Point mutations in an antibody Fv against a cupin domain-containing protein

Our target today is a bacterial cupin domain-containing protein.

Target sequence: MKHAHFPDVDGIDALALGLQGAEKMKVKLLSENSVCLELEPGGSSPDHNHEDKERLVVMSGAGEFKTHEGRRPLQPCDFIEFEADEQHQIINTGDEPLVLMCFRNQQ

Starting antibody Fv, heavy then light, each chain numbered sequentially: VH: EVQLQQSGTVLARPGTSVKMSCKASGYDFTSGSIHWVKQRPGQGLEWIGSINPRKGKTNYKQKFKGKAKLTAVTSASTAYMEVNSLTNEDSAVYYCTRKEFLDLFKYWGQGTLVTVSA VL: DIQMTQTTSSLSASLGDRVTIGCRASQDVYIRLNWYQQKPDGAVRLLIYYASFLYSGVPSRFSGSGSGTHFSLTISNLEQEDIGTYFCHQFHSDLRTFGSGTKLEIK

In silico complex, binder last:
Amino acid sequence: MKHAHFPDVDGIDALALGLQGAEKMKVKLLSENSVCLELEPGGSSPDHNHEDKERLVVMSGAGEFKTHEGRRPLQPCDFIEFEADEQHQIINTGDEPLVLMCFRNQQ
Amino acid sequence: EVQLQQSGTVLARPGTSVKMSCKASGYDFTSGSIHWVKQRPGQGLEWIGSINPRKGKTNYKQKFKGKAKLTAVTSASTAYMEVNSLTNEDSAVYYCTRKEFLDLFKYWGQGTLVTVSA
Amino acid sequence: DIQMTQTTSSLSASLGDRVTIGCRASQDVYIRLNWYQQKPDGAVRLLIYYASFLYSGVPSRFSGSGSGTHFSLTISNLEQEDIGTYFCHQFHSDLRTFGSGTKLEIK
């Protein structure tokens, strides 16, 4: 069993994790399967793809996600699922921190 | 539970080929790459390469290019490695493992022992 | 290729001891480094991920530290079941590399 209150978990600068292309982004490693992403205003994830599906839940803030088909808004309580190998980027277009839970390769 | 079941021990002659298997269960086989690792007797772990089972894309350490061939059959949830032109240097235990989220190797096969002798 | 060096090839220690196993990278790998244990029967398991995070089910007497090019694994209160070989593993490069291993024996 793992339990974490993610506001209390230290965020790691995405660049310190070696994540090229991230801007103003921190990652909280909650478990081997789950992370919390925090983007400052104007911040963004890498524009990338990967082998596994990615499931995101917006916890707070506002922003957009970008795919091949364009940009779409994000708001709290949104669920997004990116398919394996689907190019995507998360962008904080708002004035508040954008906070998301991210789950990949669920058992 | 996630399991990787590898094929049994192989006794092989120099100059021949061996094809070994890694059968996956307990997860979506296409959701992560399968990685292969070599361990010679009394030696450490050496990464060979990987295969993305969805697209068949492979990545190899330079010394294994042309020596090892990785394939996958998604309908059988099985990855394969073929090692050709066997020599005594190929005598080893070969492990398969799956790349998990955060680049973890959480689950390992039990290993396939290959012994090459004249 | 990024070379991973474990200068100590074997250690001998007593039950209850605290042991530290080192690992150096030939270039900056940030914290993209895992520690694995191989039991005498050949079974391999993950212990520590991202340099310092404890994998689920691994006893808390295992800990990891370091970043960049210098890393260590510490085992406190050594137990008989800790016999095995310990490998560091960098995944900063797509051409992943393991350290040469440190064999731990109990006196």

Every structure and every outcome I describe is computed; nothing here has been tested at the bench.

1. The starting design is our first running best. Mutant 1 carries three mutations: L to F at position 102 in heavy CDR-H3, Y to D at position 30 in light CDR-L1, and Y to F at position 50 in light CDR-L2. Heavy L102 packs against target L29 and E32, light Y30 against target L15 and A16, and light Y50 against target L17 and L29. Computed binding stays about level, so the running best is unchanged. Heavy F102 keeps L29 but trades E32 for V35, light D30 keeps only A16, and light F50 holds both leucines. Phenylalanine is still greasy and aromatic, which probably explains why position 50 keeps its contacts.

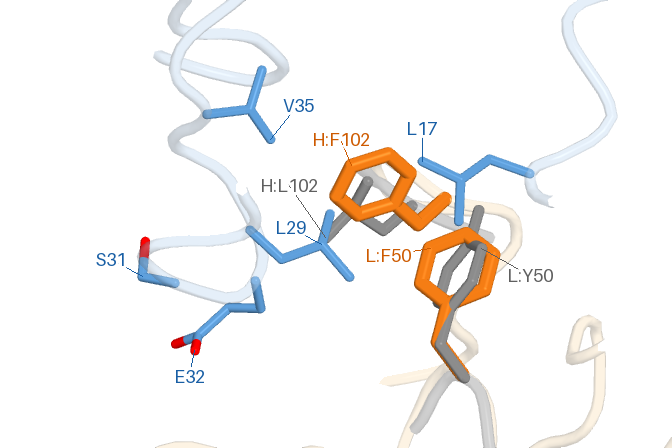
Heavy L102F and light Y50F near target L17, L29, E32 and V35, with the old side chains in gray, the new ones in orange and the target's residues in blue. Dashes in these pictures mark polar contacts in a single prediction; some don't hold up in repeat predictions, and the text doesn't count them.

2. Mutant 2 changes the heavy chain only: S to T at position 33 in CDR-H1, and in CDR-H3 L to A at position 104 and Y to I at position 107. Heavy S33 hydrogen-bonds to target E51 through both its side chain and its backbone. Heavy L104 packs on target E32, and heavy Y107 only grazes target Q107. This mutant is predicted to bind far worse, and we leave it behind. The model no longer settles on a dependable arrangement, so there are no new contacts to interpret. The smaller alanine probably gives up packing at 104, but the three mutations can't be separated.

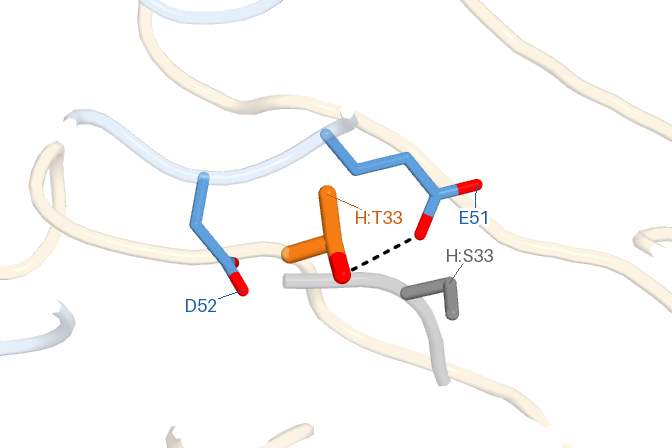
Heavy S33T, drawn with target E51 and D52.

3. Back to the starting design. Mutant 3 has S to A at position 31 in heavy CDR-H1 and S to G at position 56 in light CDR-L2. Heavy S31 sits at the edge of target E51 and D52, touching them lightly; light S56 hydrogen-bonds to target E32. The mutant comes out behind in the prediction and is dropped. Heavy A31 keeps its light touch, while light G56 merely brushes target K2 and E32. Elsewhere, heavy K99 adds packing on E51, and heavy L102 loses L29. Glycine has no side chain to replace serine's hydrogen bond, a likely part of the cost.

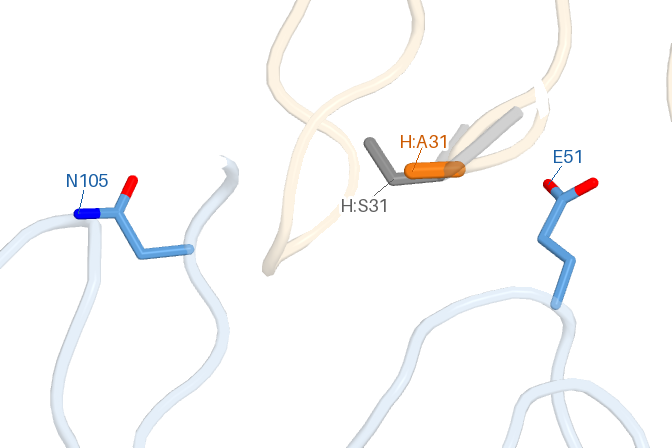
Heavy S31A beside target E51 and N105.

4. Mutant 4 pairs N to H at position 52 in heavy CDR-H2 with S to D at position 56 in light CDR-L2. Heavy N52 has only slight contact with target E51 and D85, and light S56 has its hydrogen bond to target E32. Computed binding goes down sharply, and the running best stands. Yet heavy H52 now packs on E51 and hydrogen-bonds to its backbone, light D56 packs on target K2, and heavy K106 forms a salt bridge with E32. Against that, heavy S33 loses its backbone hydrogen bond to E51, heavy K55 its packing on D85, and heavy L102 its packing on L29. This mixed set of contacts doesn't readily explain so large a drop.

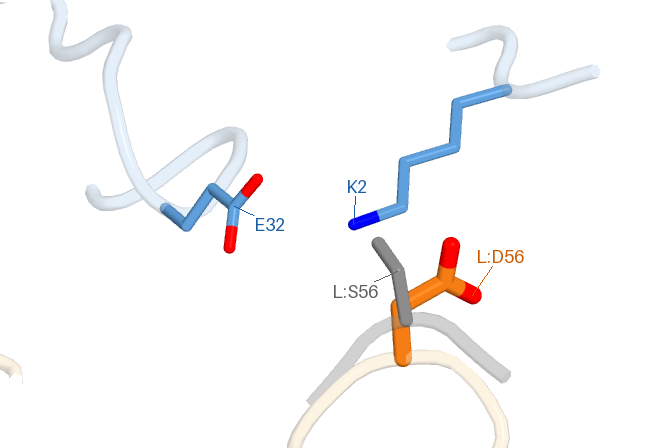
Light S56D, with target K2 and E32.

5. Mutant 5 combines T to H at position 30 in heavy CDR-H1, Y to F at position 30 in light CDR-L1, and F to W at position 53 in light CDR-L2. Heavy T30 just reaches target E51, light Y30 packs on target L15 and A16, and light F53 packs on target I12 and L29. It is expected to be a weaker binder, so it goes no further. Heavy H30 still just reaches E51, and light W53 keeps both of its partners. Light F30 loses L15, and that thinner packing may contribute, though the three mutations arrive together.

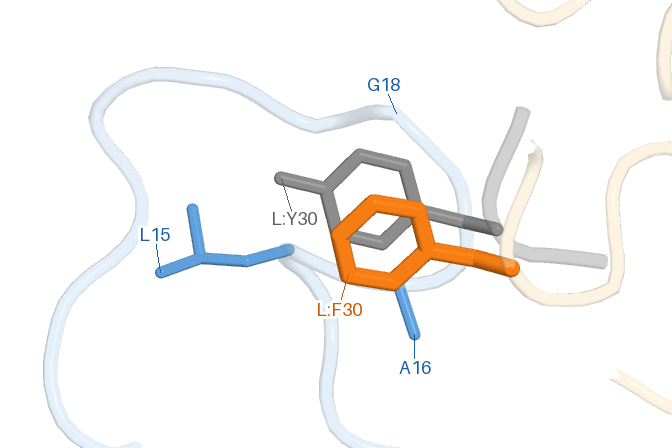
Light Y30F, with target L15, A16 and G18.

6. Mutant 6, again built on the starting design, has N to H at heavy 52, S to D at light 56, and Y to R at position 55, also in light CDR-L2. Heavy N52 and light S56 begin with the contacts we saw in mutant 4; light Y55 packs on target E32. This one is predicted to bind better, and it becomes the running best. Heavy H52 packs on E51 and hydrogen-bonds to D85. Light D56 forms a salt bridge with K2, though it also sits near the like-charged E32, and heavy K106 now pairs with E32. Light R55 itself only skims E32. Since Y55R is the sole difference from mutant 4, it makes the difference here; its positive charge plausibly eases the crowding of D56 and E32.

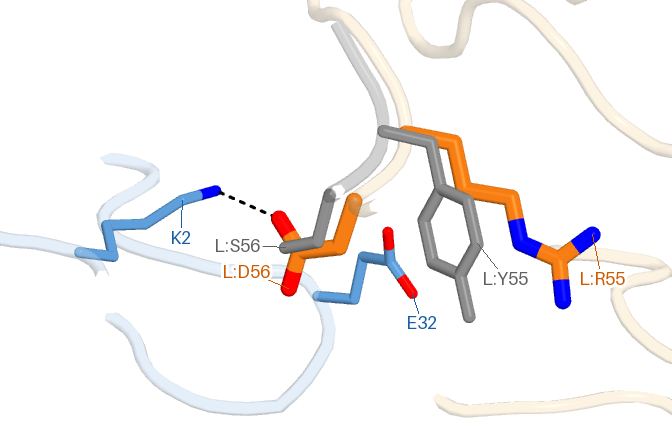
Light S56D and Y55R around target K2 and E32.

7. On this new running best, mutant 7 puts K at heavy 33 in place of S, I at heavy 102 in place of L, and I at light 55 in place of R. Heavy S33 hydrogen-bonds to target E51, heavy L102 packs on target L29, and light R55 lightly touches target E32. The mutant is predicted to bind much worse and is set aside. Heavy K33 does gain a salt bridge with E51, and both isoleucines pack on E32. But heavy R54 loses its salt bridge with D85, and heavy K55 its packing there. Losing the positive charge at light 55 may hurt too, though nothing isolates it.

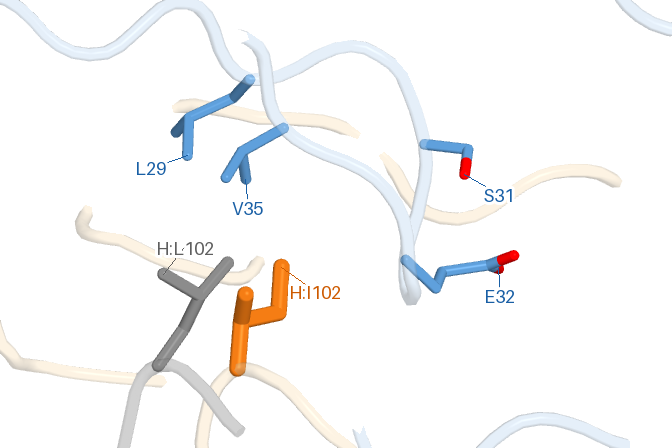
Heavy L102I among target L29, S31, E32 and V35.

8. Mutant 8 stays in the light chain: Y to F at position 30, Y to W at position 50, and F to S at position 53. In the running best, Y30 packs on target A16, Y50 on target L17 and L29, and F53 on target I12 and L29. The mutations are predicted to diminish binding, and the running best holds. F30 and W50 actually widen their packing, to L17 and G18 and to V27 respectively. S53, however, only brushes L29, and heavy H52 loses its hydrogen bond to D85. A small polar serine is a poor match for a greasy patch, which is a likely share of the loss.

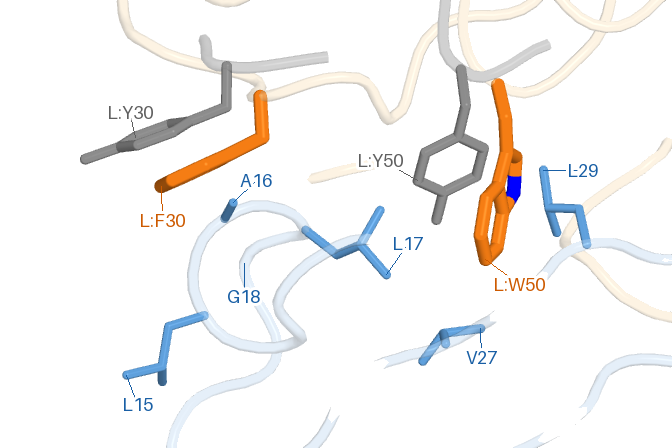
Light Y50W and Y30F near target A16, L17, V27 and L29.

9. Mutant 9 has two CDR-L1 mutations in the light chain: V to I at position 29 and R to Q at position 32. V29 has no steady contact with the target, while R32 packs on target A16, L17 and G18. The pair comes out ahead in the prediction, and both mutations are carried forward. I29 still makes no steady contact. Q32 hydrogen-bonds to the backbone of A16 and packs on L17. Perhaps an uncharged polar side chain suits this spot, where the arginine had no acidic partner, but V29I may share the credit.

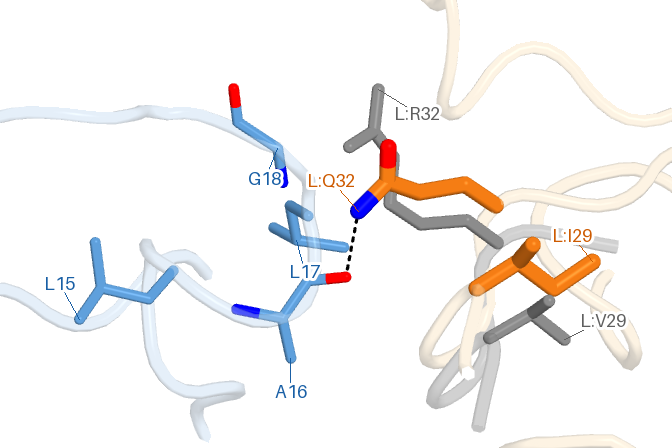
Light R32Q and V29I, with target L15, A16, L17 and G18.

10. Mutant 10 swaps S for E at heavy 33, L for I at heavy 102, and Y for K at light 49, a framework position. Heavy S33 hydrogen-bonds to target E51, heavy L102 packs on target L29 and E32, and light Y49 packs on E32. Computed binding falls a long way, so the running best remains. Again the model gives no trustworthy placement, and the new contacts can't be read. Glutamate at 33 would bring a negative charge toward the negative E51, a probable problem, but not one we can separate from the other two mutations.

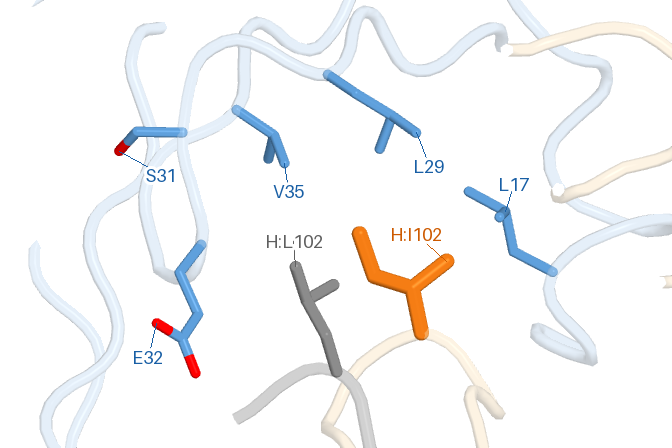
Heavy L102I, drawn with target L17, L29, E32 and V35.

11. Mutant 11 is a single mutation, L to Y at position 54 in light CDR-L2. L54 makes no steady contact with the target. The mutant is expected to be a weaker binder, and this time the effect belongs to one mutation. Y54 just reaches target K2. Nearby, light R55 gains a salt bridge with target E32, while light D56 loses its packing on E32. Those shifts don't clearly explain the result; the bulkier tyrosine may disturb its neighbors.

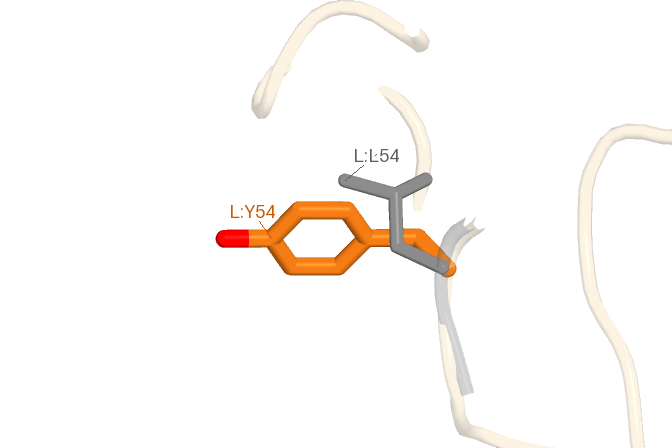
Light L54Y, with no target residue close enough to be drawn.

12. Mutant 12 has H to Y at heavy 52, D to S at light 56, and F to G at position 91 in light CDR-L3. Heavy H52 packs on target E51 and hydrogen-bonds to D85. Light D56 has its salt bridge with target K2 and its contacts with E32, and light F91 has no steady target contact. This mutant falls far behind in the prediction and is discarded. Heavy Y52 in fact touches more of E51 and D85 than histidine did. Light S56 hydrogen-bonds to E32 but gives up the K2 salt bridge, and heavy K106 loses its own with E32. Those lost charge pairs are a plausible cause, though F91G can't be ruled out.

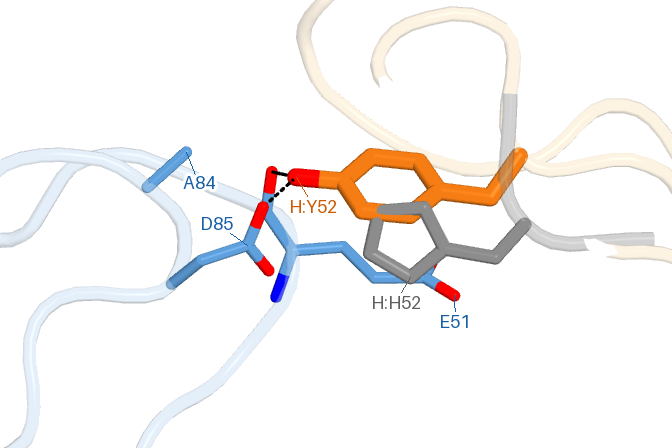
Heavy H52Y beside target E51, A84 and D85.

13. Mutant 13 is another single mutation, D to N at position 103 in heavy CDR-H3. D103 has no steady contact with the target. The change is predicted to boost binding, and N103 joins the running best. It makes no steady contact either, so the contacts don't explain the gain. One possibility is that removing a negative charge helps a loop that faces acidic E32 and E51.

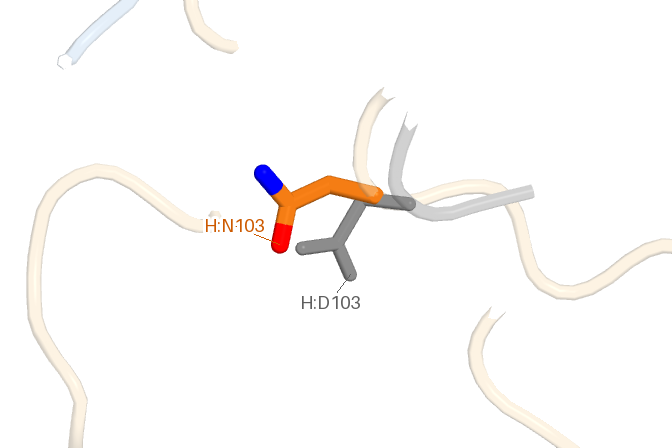
Heavy D103N, with no target residue close enough to be drawn.

14. Mutant 14 takes S to R at heavy 31, R to Y at heavy 54, and I to A at light 31. Heavy S31 lightly touches target E51, D52 and N105; heavy R54 has a salt bridge with target D85; light I31 packs on target I12 and L17. It is predicted to bind far worse, and the running best is kept. Heavy R31 lands against the like-charged K53 of the target, heavy Y54 barely meets D85, and light A31 only grazes A16. Positive charge has been lost beside an acid and added beside a lysine, a likely penalty, with the trimmed isoleucine possibly adding to it.

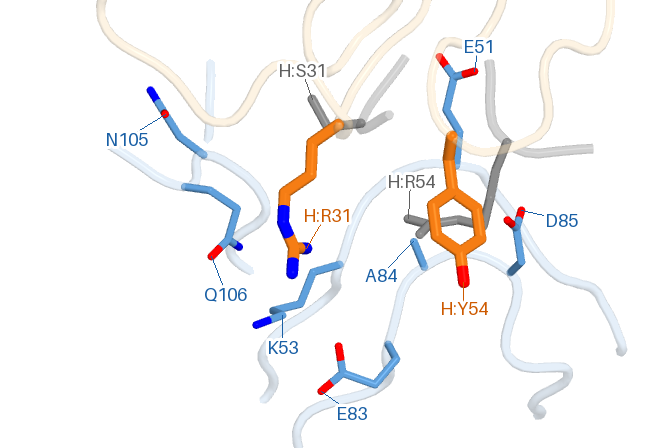
Heavy S31R and R54Y, with target E51, K53, D85 and N105.

15. Mutant 15 has K to T at position 57 in heavy CDR-H2, Q to R at light 32, and D to S at light 56. Heavy K57 has no steady target contact. Light Q32 hydrogen-bonds to the backbone of target A16 and packs on A16 and L17, and light D56 holds its salt bridge with target K2. The mutant comes out behind in the prediction, so the running best doesn't change. Heavy T57 still makes no steady contact. Light R32 hydrogen-bonds to the backbones of L15 and A16, and light S56 to K2 and E32, but heavy K106 loses its salt bridge with E32. Swapping charge pairs for neutral hydrogen bonds may be part of the cost.

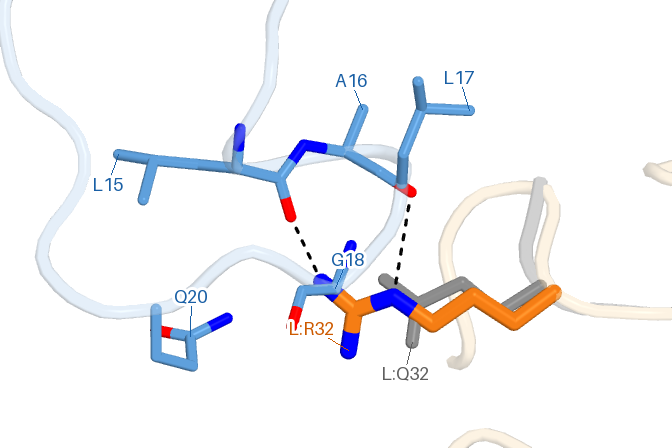
Light Q32R, with target L15, A16, L17 and G18.

The overall best is therefore mutant 13, predicted to bind far better than the starting design. It carries N52H and D103N in the heavy chain, and V29I, R32Q, Y55R and S56D in the light chain.

Final sequence: VH: EVQLQQSGTVLARPGTSVKMSCKASGYDFTSGSIHWVKQRPGQGLEWIGSIHPRKGKTNYKQKFKGKAKLTAVTSASTAYMEVNSLTNEDSAVYYCTRKEFLNLFKYWGQGTLVTVSA VL: DIQMTQTTSSLSASLGDRVTIGCRASQDIYIQLNWYQQKPDGAVRLLIYYASFLRDGVPSRFSGSGSGTHFSLTISNLEQEDIGTYFCHQFHSDLRTFGSGTKLEIK

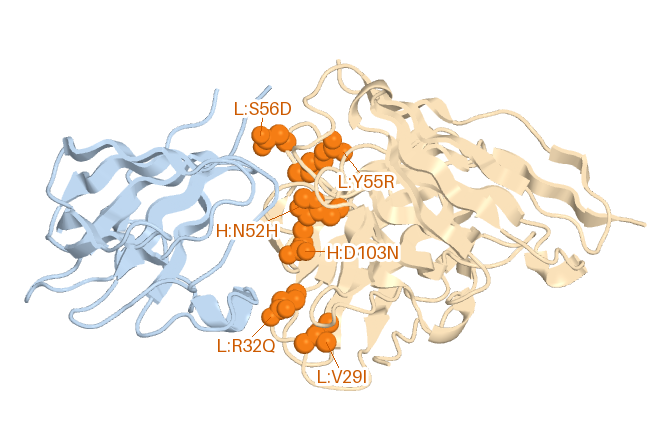
The whole final complex, target in pale blue and binder in pale orange, with the side chains that differ from the start as orange spheres.

So what does this target want from a binder? The predictions favor matching two kinds of surface.

The first is acidic: E32, E51 and D85. Heavy R54, K55, K99 and K106 bring positive charge to it, and H52 adds a hydrogen bond to D85. Keep the small serine at heavy 33: threonine, lysine and glutamate each appear in a mutant that falls far behind, though never alone. Avoid stray negative charge as well; D103N helps by itself, even without a contact.

The second is greasy: I12, A16, L17 and L29. Light I31, Y50 and F53 cover it. At light 50, phenylalanine sits in a mutant that holds level, and tryptophan in one that loses ground. At light 53, both tryptophan and serine sit in losing mutants, so phenylalanine looks the safe choice.

At light 56, aspartate can pair with K2, but the predictions favor it only with arginine at 55. At light 32, they lean toward glutamine over arginine, always with other mutations alongside. And leave light L54 alone: tyrosine there costs predicted binding by itself, a reminder that residues without steady contacts still matter.